# Editing a minibinder against a Bacillales glutaredoxin domain

A tyrosine flanked by glycines in a surface loop was the most distinctive residue of the site on the target, a glutaredoxin domain-containing protein from Bacillales. The binder was an 89-residue minibinder. All structures and binding outcomes here were computer predictions, not measurements.

Target sequence: MEIIVYSTKHCIYCKKQKQFLLGKGMAFEERDIHENEEFFQEFKELGGYGTPFTIIKENGNIVSKILGFNQKKLEDELTK

Starting binder sequence: GPPSIPGQLIDDDGNEYHIEREEGKARVIKLSKKTGEIREISPEEAIKVAERMLEVLREHFSEEEEDVREIIEYVEKALEELKKQYAAQ

Folding the sequences together gives this model.
Amino acid sequence: MEIIVYSTKHCIYCKKQKQFLLGKGMAFEERDIHENEEFFQEFKELGGYGTPFTIIKENGNIVSKILGFNQKKLEDELTK
Amino acid sequence: GPPSIPGQLIDDDGNEYHIEREEGKARVIKLSKKTGEIREISPEEAIKVAERMLEVLREHFSEEEEDVREIIEYVEKALEELKKQYAAQ
Repeated sequence: MEIIVYSTKHCIYCKKQKQFLLGKGMAFEERDIHENEEFFQEFKELGGYGTPFTIIKENGNIVSKILGFNQKKLEDELTK
Repeated sequence: GPPSIPGQLIDDDGNEYHIEREEGKARVIKLSKKTGEIREISPEEAIKVAERMLEVLREHFSEEEEDVREIIEYVEKALEELKKQYAAQ
């Protein structure tokens, strides 16, 4: 399972989600869309609406797209 | 579980728009990527941004998902509030 979080520097909910994932001991990759043009293009191509925007992959395939800090949906994915 | 309140849009130029709702009123705050300026946009412009938020959500996500429905409902409520504010000008 691979967790990718698209974020921005001043995103309050991105900070809250990071703290939640760290508290669960979950590895994730944070991609700042304002500091990396390639991450911005990925974000837009995936249908990025706002941040945080979380992509969960299994075996290289996207299995979940999570809009905003959705603790319940994150917990559900973490317990699969 | 409960979603975050995700009334935001990041446009193709990287500008951020955030819905704020309080006491039955809504406003939209713009963060300019180029200048870093933060300002409340006009109700007329805010209506267009909220409509664009709905377009993006409906284009890329399914309303059959509960979290998606909750986000859309939040933005629709904000849009209703913005339209009332604009009509009162």

In the starting model that tyrosine, target Y49, lay against binder M53, V56, L57 and I71. The binder's opening loop and first strand ran past target Y13, F69, T51, I33 and F43. Each variant was built on the best design so far, called the parent sequence, and every edit was to the binder.

1. Set against the starting sequence, the P6->K/V56->K variant was predicted to bind far better. Binder P6, in the opening loop, had only grazed target Y49, whereas K6 lay against target Y13 and F69 and formed a backbone hydrogen bond with F69. Binder Q8 also gained backbone pairing with target T51, while K56 in the first helix rested on target Y49 as valine had. Proline lacks a backbone NH, so replacing it plausibly helped the loop pair with the target, although neither edit was tested alone. Both were carried forward.

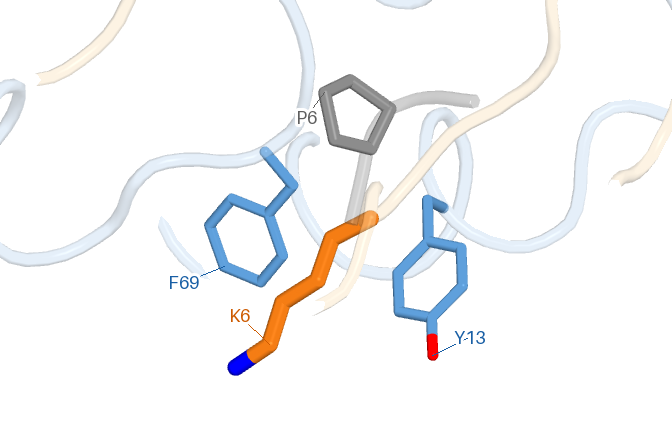
P6->K near target Y13 and F69, with the old binder laid onto the new pose, the old side chain gray, the new one orange and target residues blue. In every panel, a dashed line is a polar contact in that particular model; the text follows the consensus of the predictions, so the two can differ.

2. In predicted binding, I10->A was a large step backward from the parent sequence. Binder I10, on the first strand, had nestled among target I33, F43, Y49, G50 and T51. Alanine kept the backbone bond to Y49 but packed only against F43, probably leaving this hydrophobic hollow underfilled.

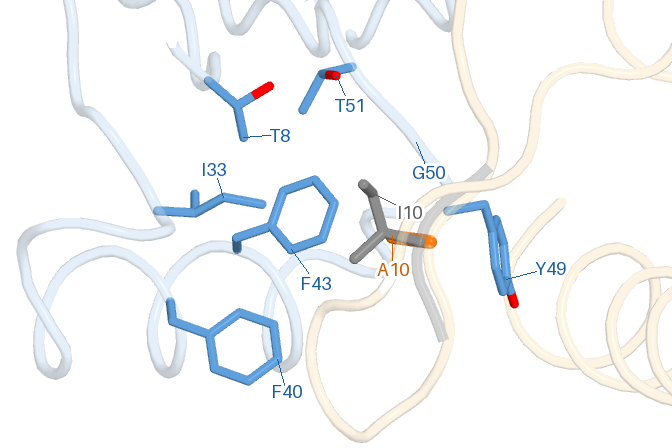
I10->A with target I33, F43, Y49, G50 and T51.

3. With K6->L/Q8->M, modelled binding weakened sharply. Both loop positions kept their backbone pairing, but binder L6 no longer packed against target F69. Binder M8 gave up glutamine's side-chain hydrogen bonds to target T8 and T51 and its contact with C11. Either hydrophobic replacement could have been responsible.

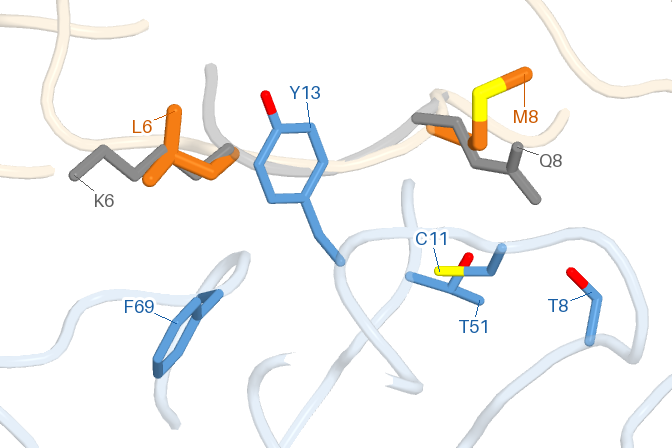
K6->L/Q8->M with target T8, C11, Y13, T51 and F69.

4. My read on F61->Y was a probable gain in predicted affinity. In the loop after the first helix, binder F61 had touched target G47, F53, K65 and L67. Tyrosine kept only G47 among these but hydrogen-bonded to its backbone, as binder H60 now did too. An exposed glycine backbone is an accessible partner for a hydroxyl, and that polar anchoring apparently outweighed the lost packing. The edit joined the parent sequence.

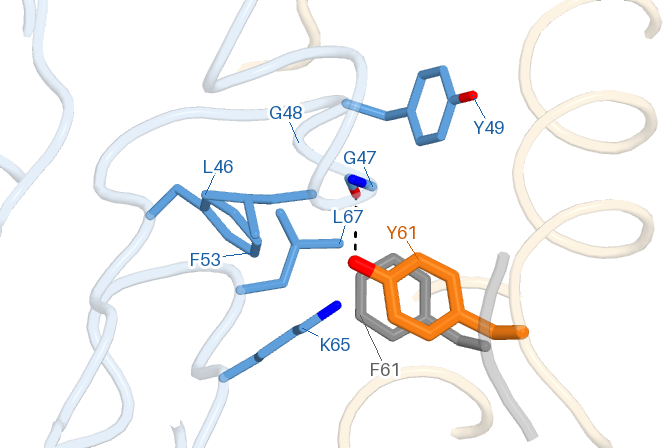
F61->Y with target G47, Y49, F53, K65 and L67.

5. The E16->Q variant was indistinguishable from the parent sequence in computed binding. On the binder's second strand, glutamine kept the hydrogen bond to target T8 and exchanged the bond to H34 for one to the H10 backbone. The negative charge therefore seemed dispensable, but with nothing gained, E16 stayed.

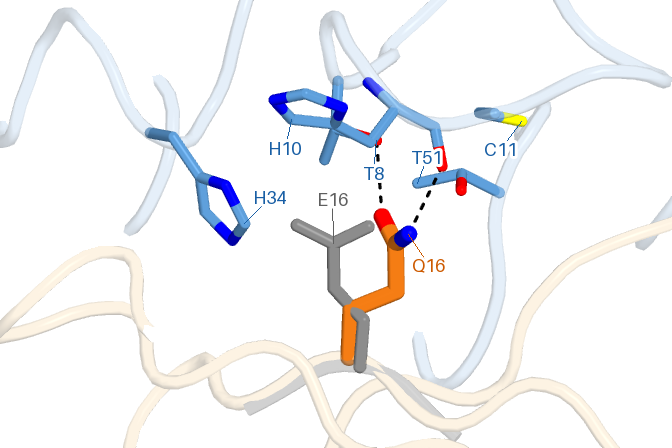
E16->Q with target T8, H10 and H34.

6. For predicted binding, I71->L was a step backward. Binder I71, in the second helix, had rested on target L67, which leucine scarcely reached. Binder M53 also lost target Y49, and binder H60 its bond to target G47. Since the two side chains are the same size, isoleucine's branching probably fitted this spot better.

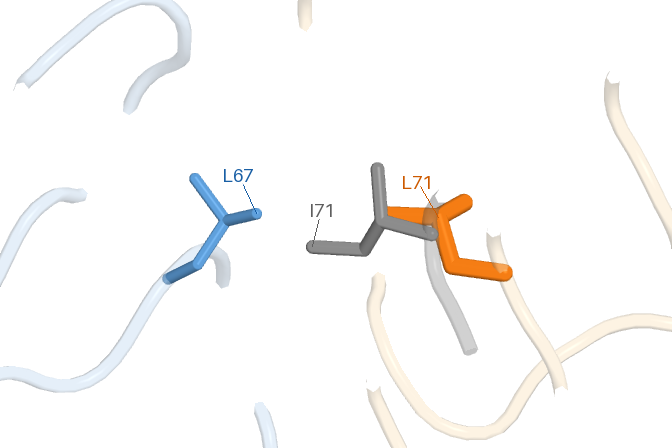
I71->L with target L67.

7. With K33->A/H60->D, predicted binding fell steeply. Alanine removed the binder loop's salt bridge to target E37 and its packing against H34. Aspartate in the first helix lost histidine's hydrogen bond to target G47 and its contact with Y49. The whole binder shifted, and its K6 came away from target F69. The damage could not be divided between the edits.

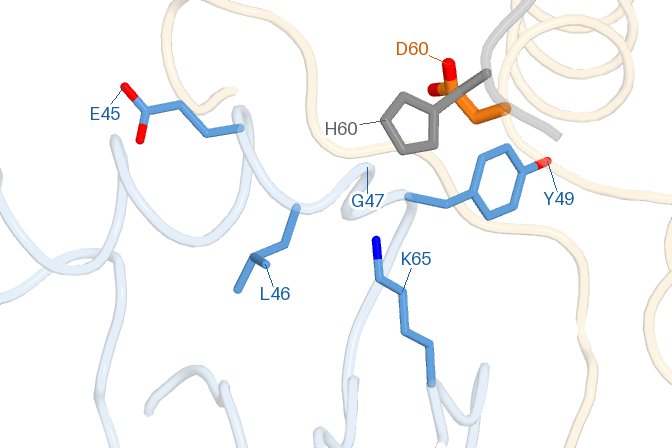
H60->D with target E45, G47, Y49 and K65.

8. I read K6->Y as probably making no real difference to predicted affinity. Tyrosine lay against target Y13 and F69 and kept the backbone bond to F69, just as lysine had. This suggested that lysine contributed through its backbone and long hydrocarbon stem more than its charge. K6 was retained.

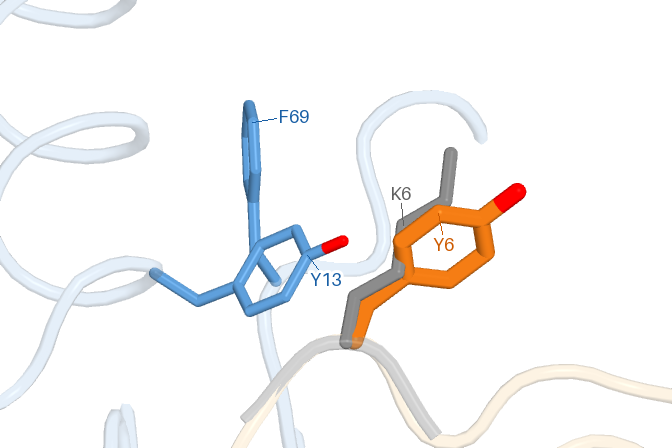
K6->Y with target Y13 and F69.

9. Compared with the parent sequence, the Y61->T variant was inferior in modelled binding. Threonine touched target Y49 but lost tyrosine's packing and hydrogen bond at G47, while binder M53 and K56 slipped off that target tyrosine. A hydroxyl alone seemed insufficient without a long side chain to deliver it.

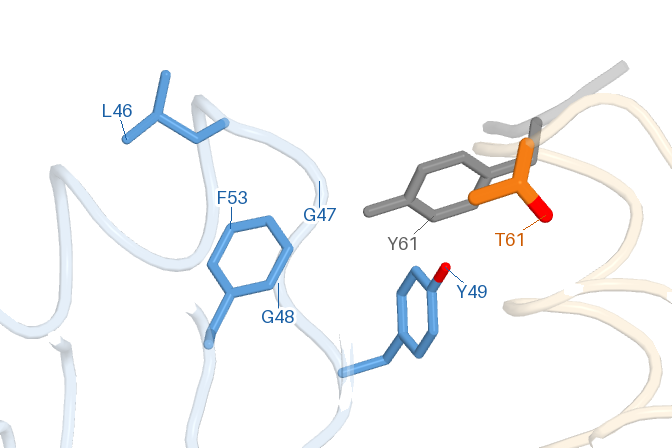
Y61->T with target G47, G48, Y49 and F53.

10. In terms of computed binding, H60->Q was a loss. Binder H60 had spanned target G47 and Y49, whereas glutamine packed and hydrogen-bonded only with Y49. Binder Y61 gained contact with target Y49 as binder M53 lost it. The flat histidine ring may have seated the helix against this loop better than a flexible amide could.

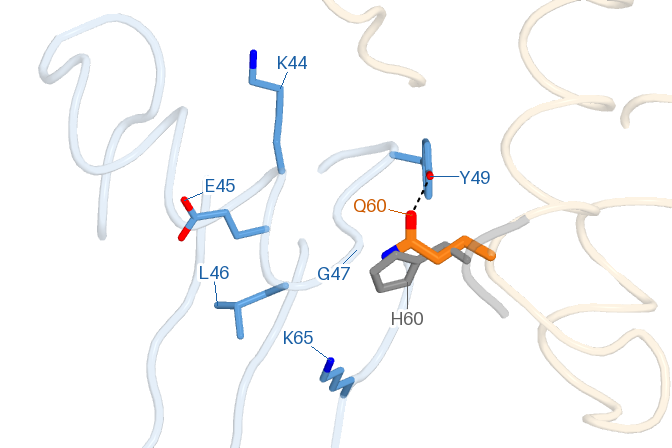
H60->Q with target L46, G47 and Y49.

11. With Q8->N, predicted binding improved. The shorter amide kept the backbone pairing with target T51, yet lost the side-chain bonds to T8 and T51 and the contact with C11, so local contacts did not explain the gain. Elsewhere, binder D12 gained a hydrogen bond to target Y49, and binder E16 and I38 settled against target H34 and H10, respectively, although some other contacts lapsed. A smaller residue may have let the neighbouring strands sit closer. The edit was carried forward.

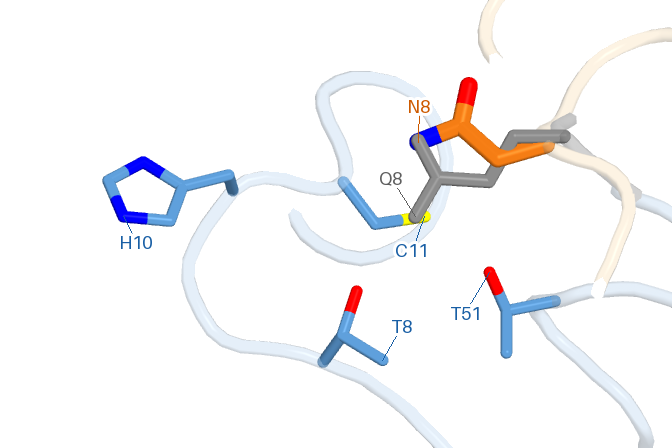
Q8->N with target T8, H10, C11 and T51.

12. My read on N8->Q/K33->A was probably a large loss in predicted affinity. The restored glutamine lay at target Y49 and G50 without pairing with T51, and alanine again gave up target H34 and E37. The contacts of binder D12 with target Y49 and binder I38 with target H10 also disappeared. Undoing the previous gain likely explained part of the drop and the missing salt bridge may have added to it, but K33->A was never tested alone.

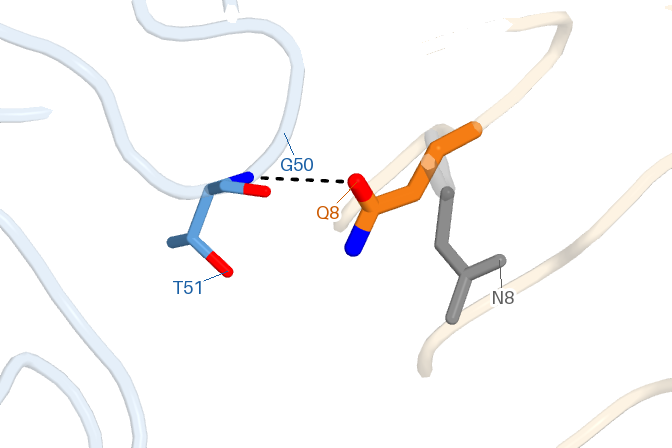
N8->Q near target G50 and T51, with the old binder laid onto the new pose.

13. Set beside the parent sequence, the D13->E variant was predicted to bind about equally well. Either acid in this binder loop merely brushed target F40, so the extra length presumably had little to act on. A salt bridge appeared between binder E65 and target K73 without evident benefit, and the edit was not kept.

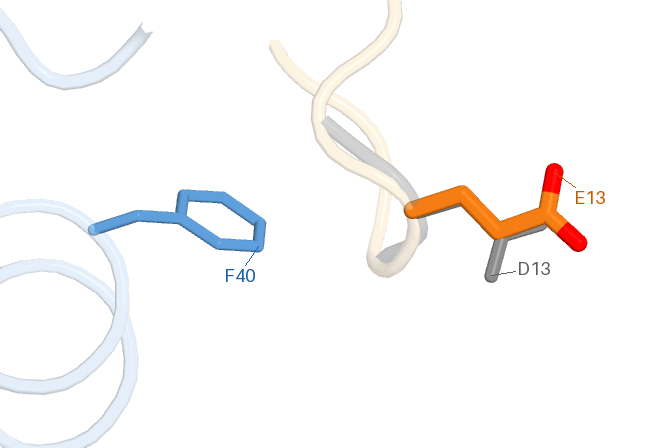
D13->E with target F40.

14. In modelled binding, G7->E/N8->M was a step down. Binder G7 had sat lightly beside target Y13, T51 and P52, while glutamate hydrogen-bonded to target Y49 and touched G68. Methionine kept the backbone bond to target T51 and reached C11, but the links from binder D12 to target Y49 and binder I38 to target H10 were lost. Added bulk at either position may have disturbed the seating of the loop.

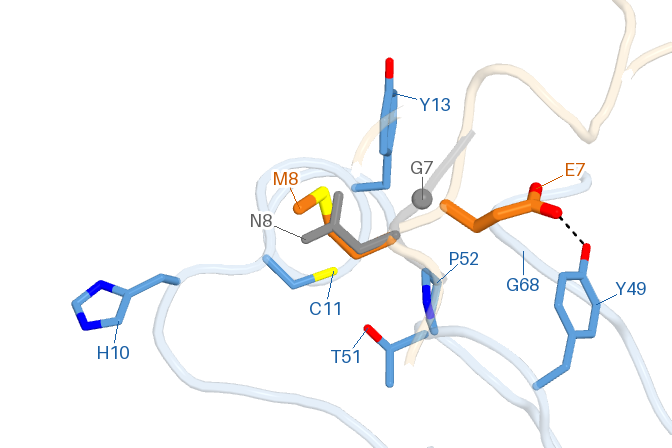
G7->E/N8->M with target C11, Y13, Y49, T51 and G68.

15. With I10->M, computed binding weakened greatly. Methionine kept the backbone bond to target Y49, still touched I33 and F43, and reached F40, but it no longer packed along Y49, G50 and T51. Taken with the alanine result, this implied that the hollow needed isoleucine's compact, branched shape as well as its hydrophobicity.

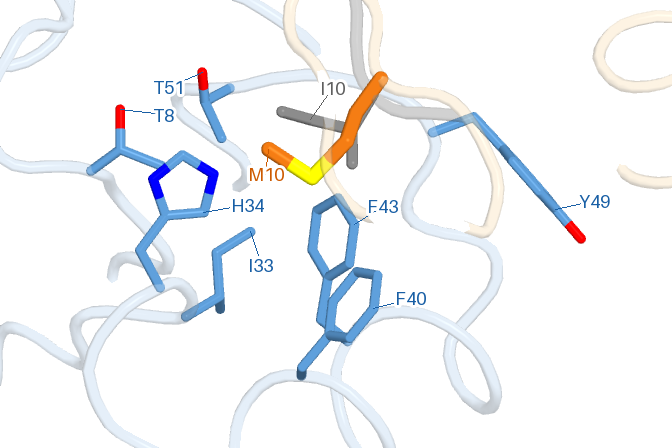
I10->M with target I33, F40, F43, Y49 and T51.

16. I read D11->G as probably a large loss in modelled affinity. Binder D11 had only skimmed target F40 and glycine made no lasting contact, so direct interactions did not explain the result. Glycine may have loosened the first strand next to binder I10. Consistent with that, binder D12 and M53 lost their hold on target Y49, and binder I38 left target H10.

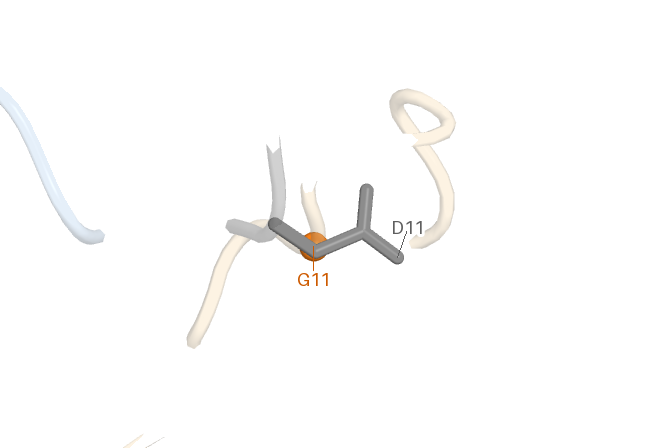
D11->G, with no target residue near enough to be drawn.

17. Against the parent sequence, the K6->V/N8->L variant was far inferior in predicted binding. Valine lost the packing and backbone bond at target F69 and hardly met Y13. Leucine kept the pairing with target T51 and touched C11, but the bond from binder D12 to target Y49 and the contact of binder I38 with target H10 went. Valine may have been too short or leucine too bulky, and this variant could not separate the two.

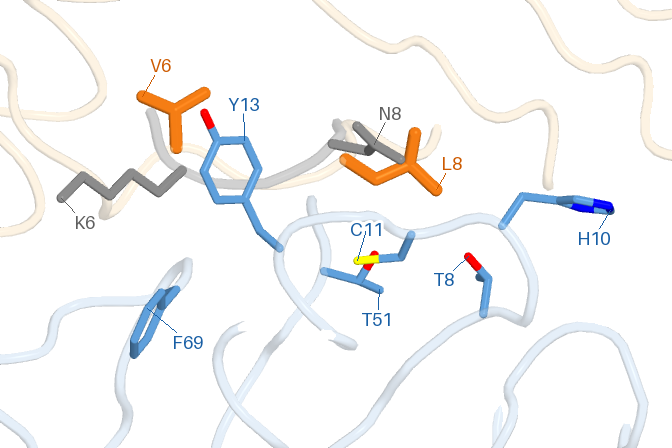
K6->V/N8->L with target C11, Y13, T51 and F69.

The best design overall was variant 11, which carried P6->K/Q8->N/V56->K/F61->Y. It was predicted to bind far better than the starting sequence, and its interface was modelled with confidence.

Final binder sequence: GPPSIKGNLIDDDGNEYHIEREEGKARVIKLSKKTGEIREISPEEAIKVAERMLEKLREHYSEEEEDVREIIEYVEKALEELKKQYAAQ

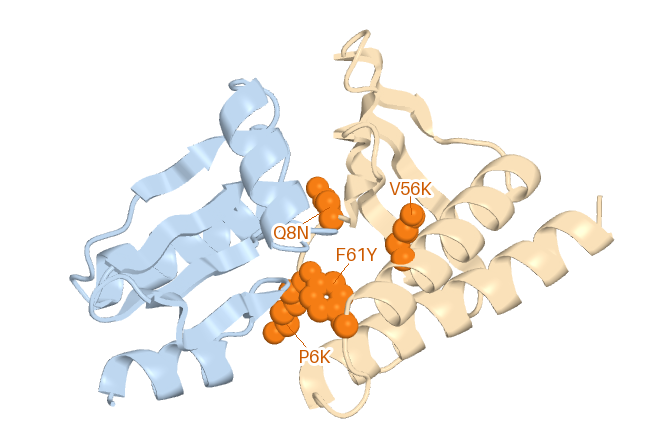
The whole final complex, with the target pale blue, the binder pale orange and the side chains that differ from the start as orange spheres.

The predictions favored a binder whose positions 6, 8 and 10 paired backbone to backbone with target F69, T51 and Y49. At binder position 6, lysine and tyrosine served equally, each covering target Y13 and F69. Position 8 did best with the small, polar asparagine, and position 10 with isoleucine in the hollow by target I33 and F43. Around the target's G47 to Y49 loop, the models preferred binder H60 and Y61, with M53 and K56 packed alongside. Binder I71 against target L67 supported one flank, and binder K33 paired with target E37 probably supported the other. Binder positions 13 and 16 tolerated conservative edits.

The predictions argued against shrinking or reshaping binder I10, and against glycine at 11, glutamine at 60, threonine at 61 and leucine at 71. On the weaker evidence of paired edits, they also disfavored proline, leucine or valine at 6, glutamate at 7, bulky hydrophobic residues at 8, alanine at 33 and aspartate at 60.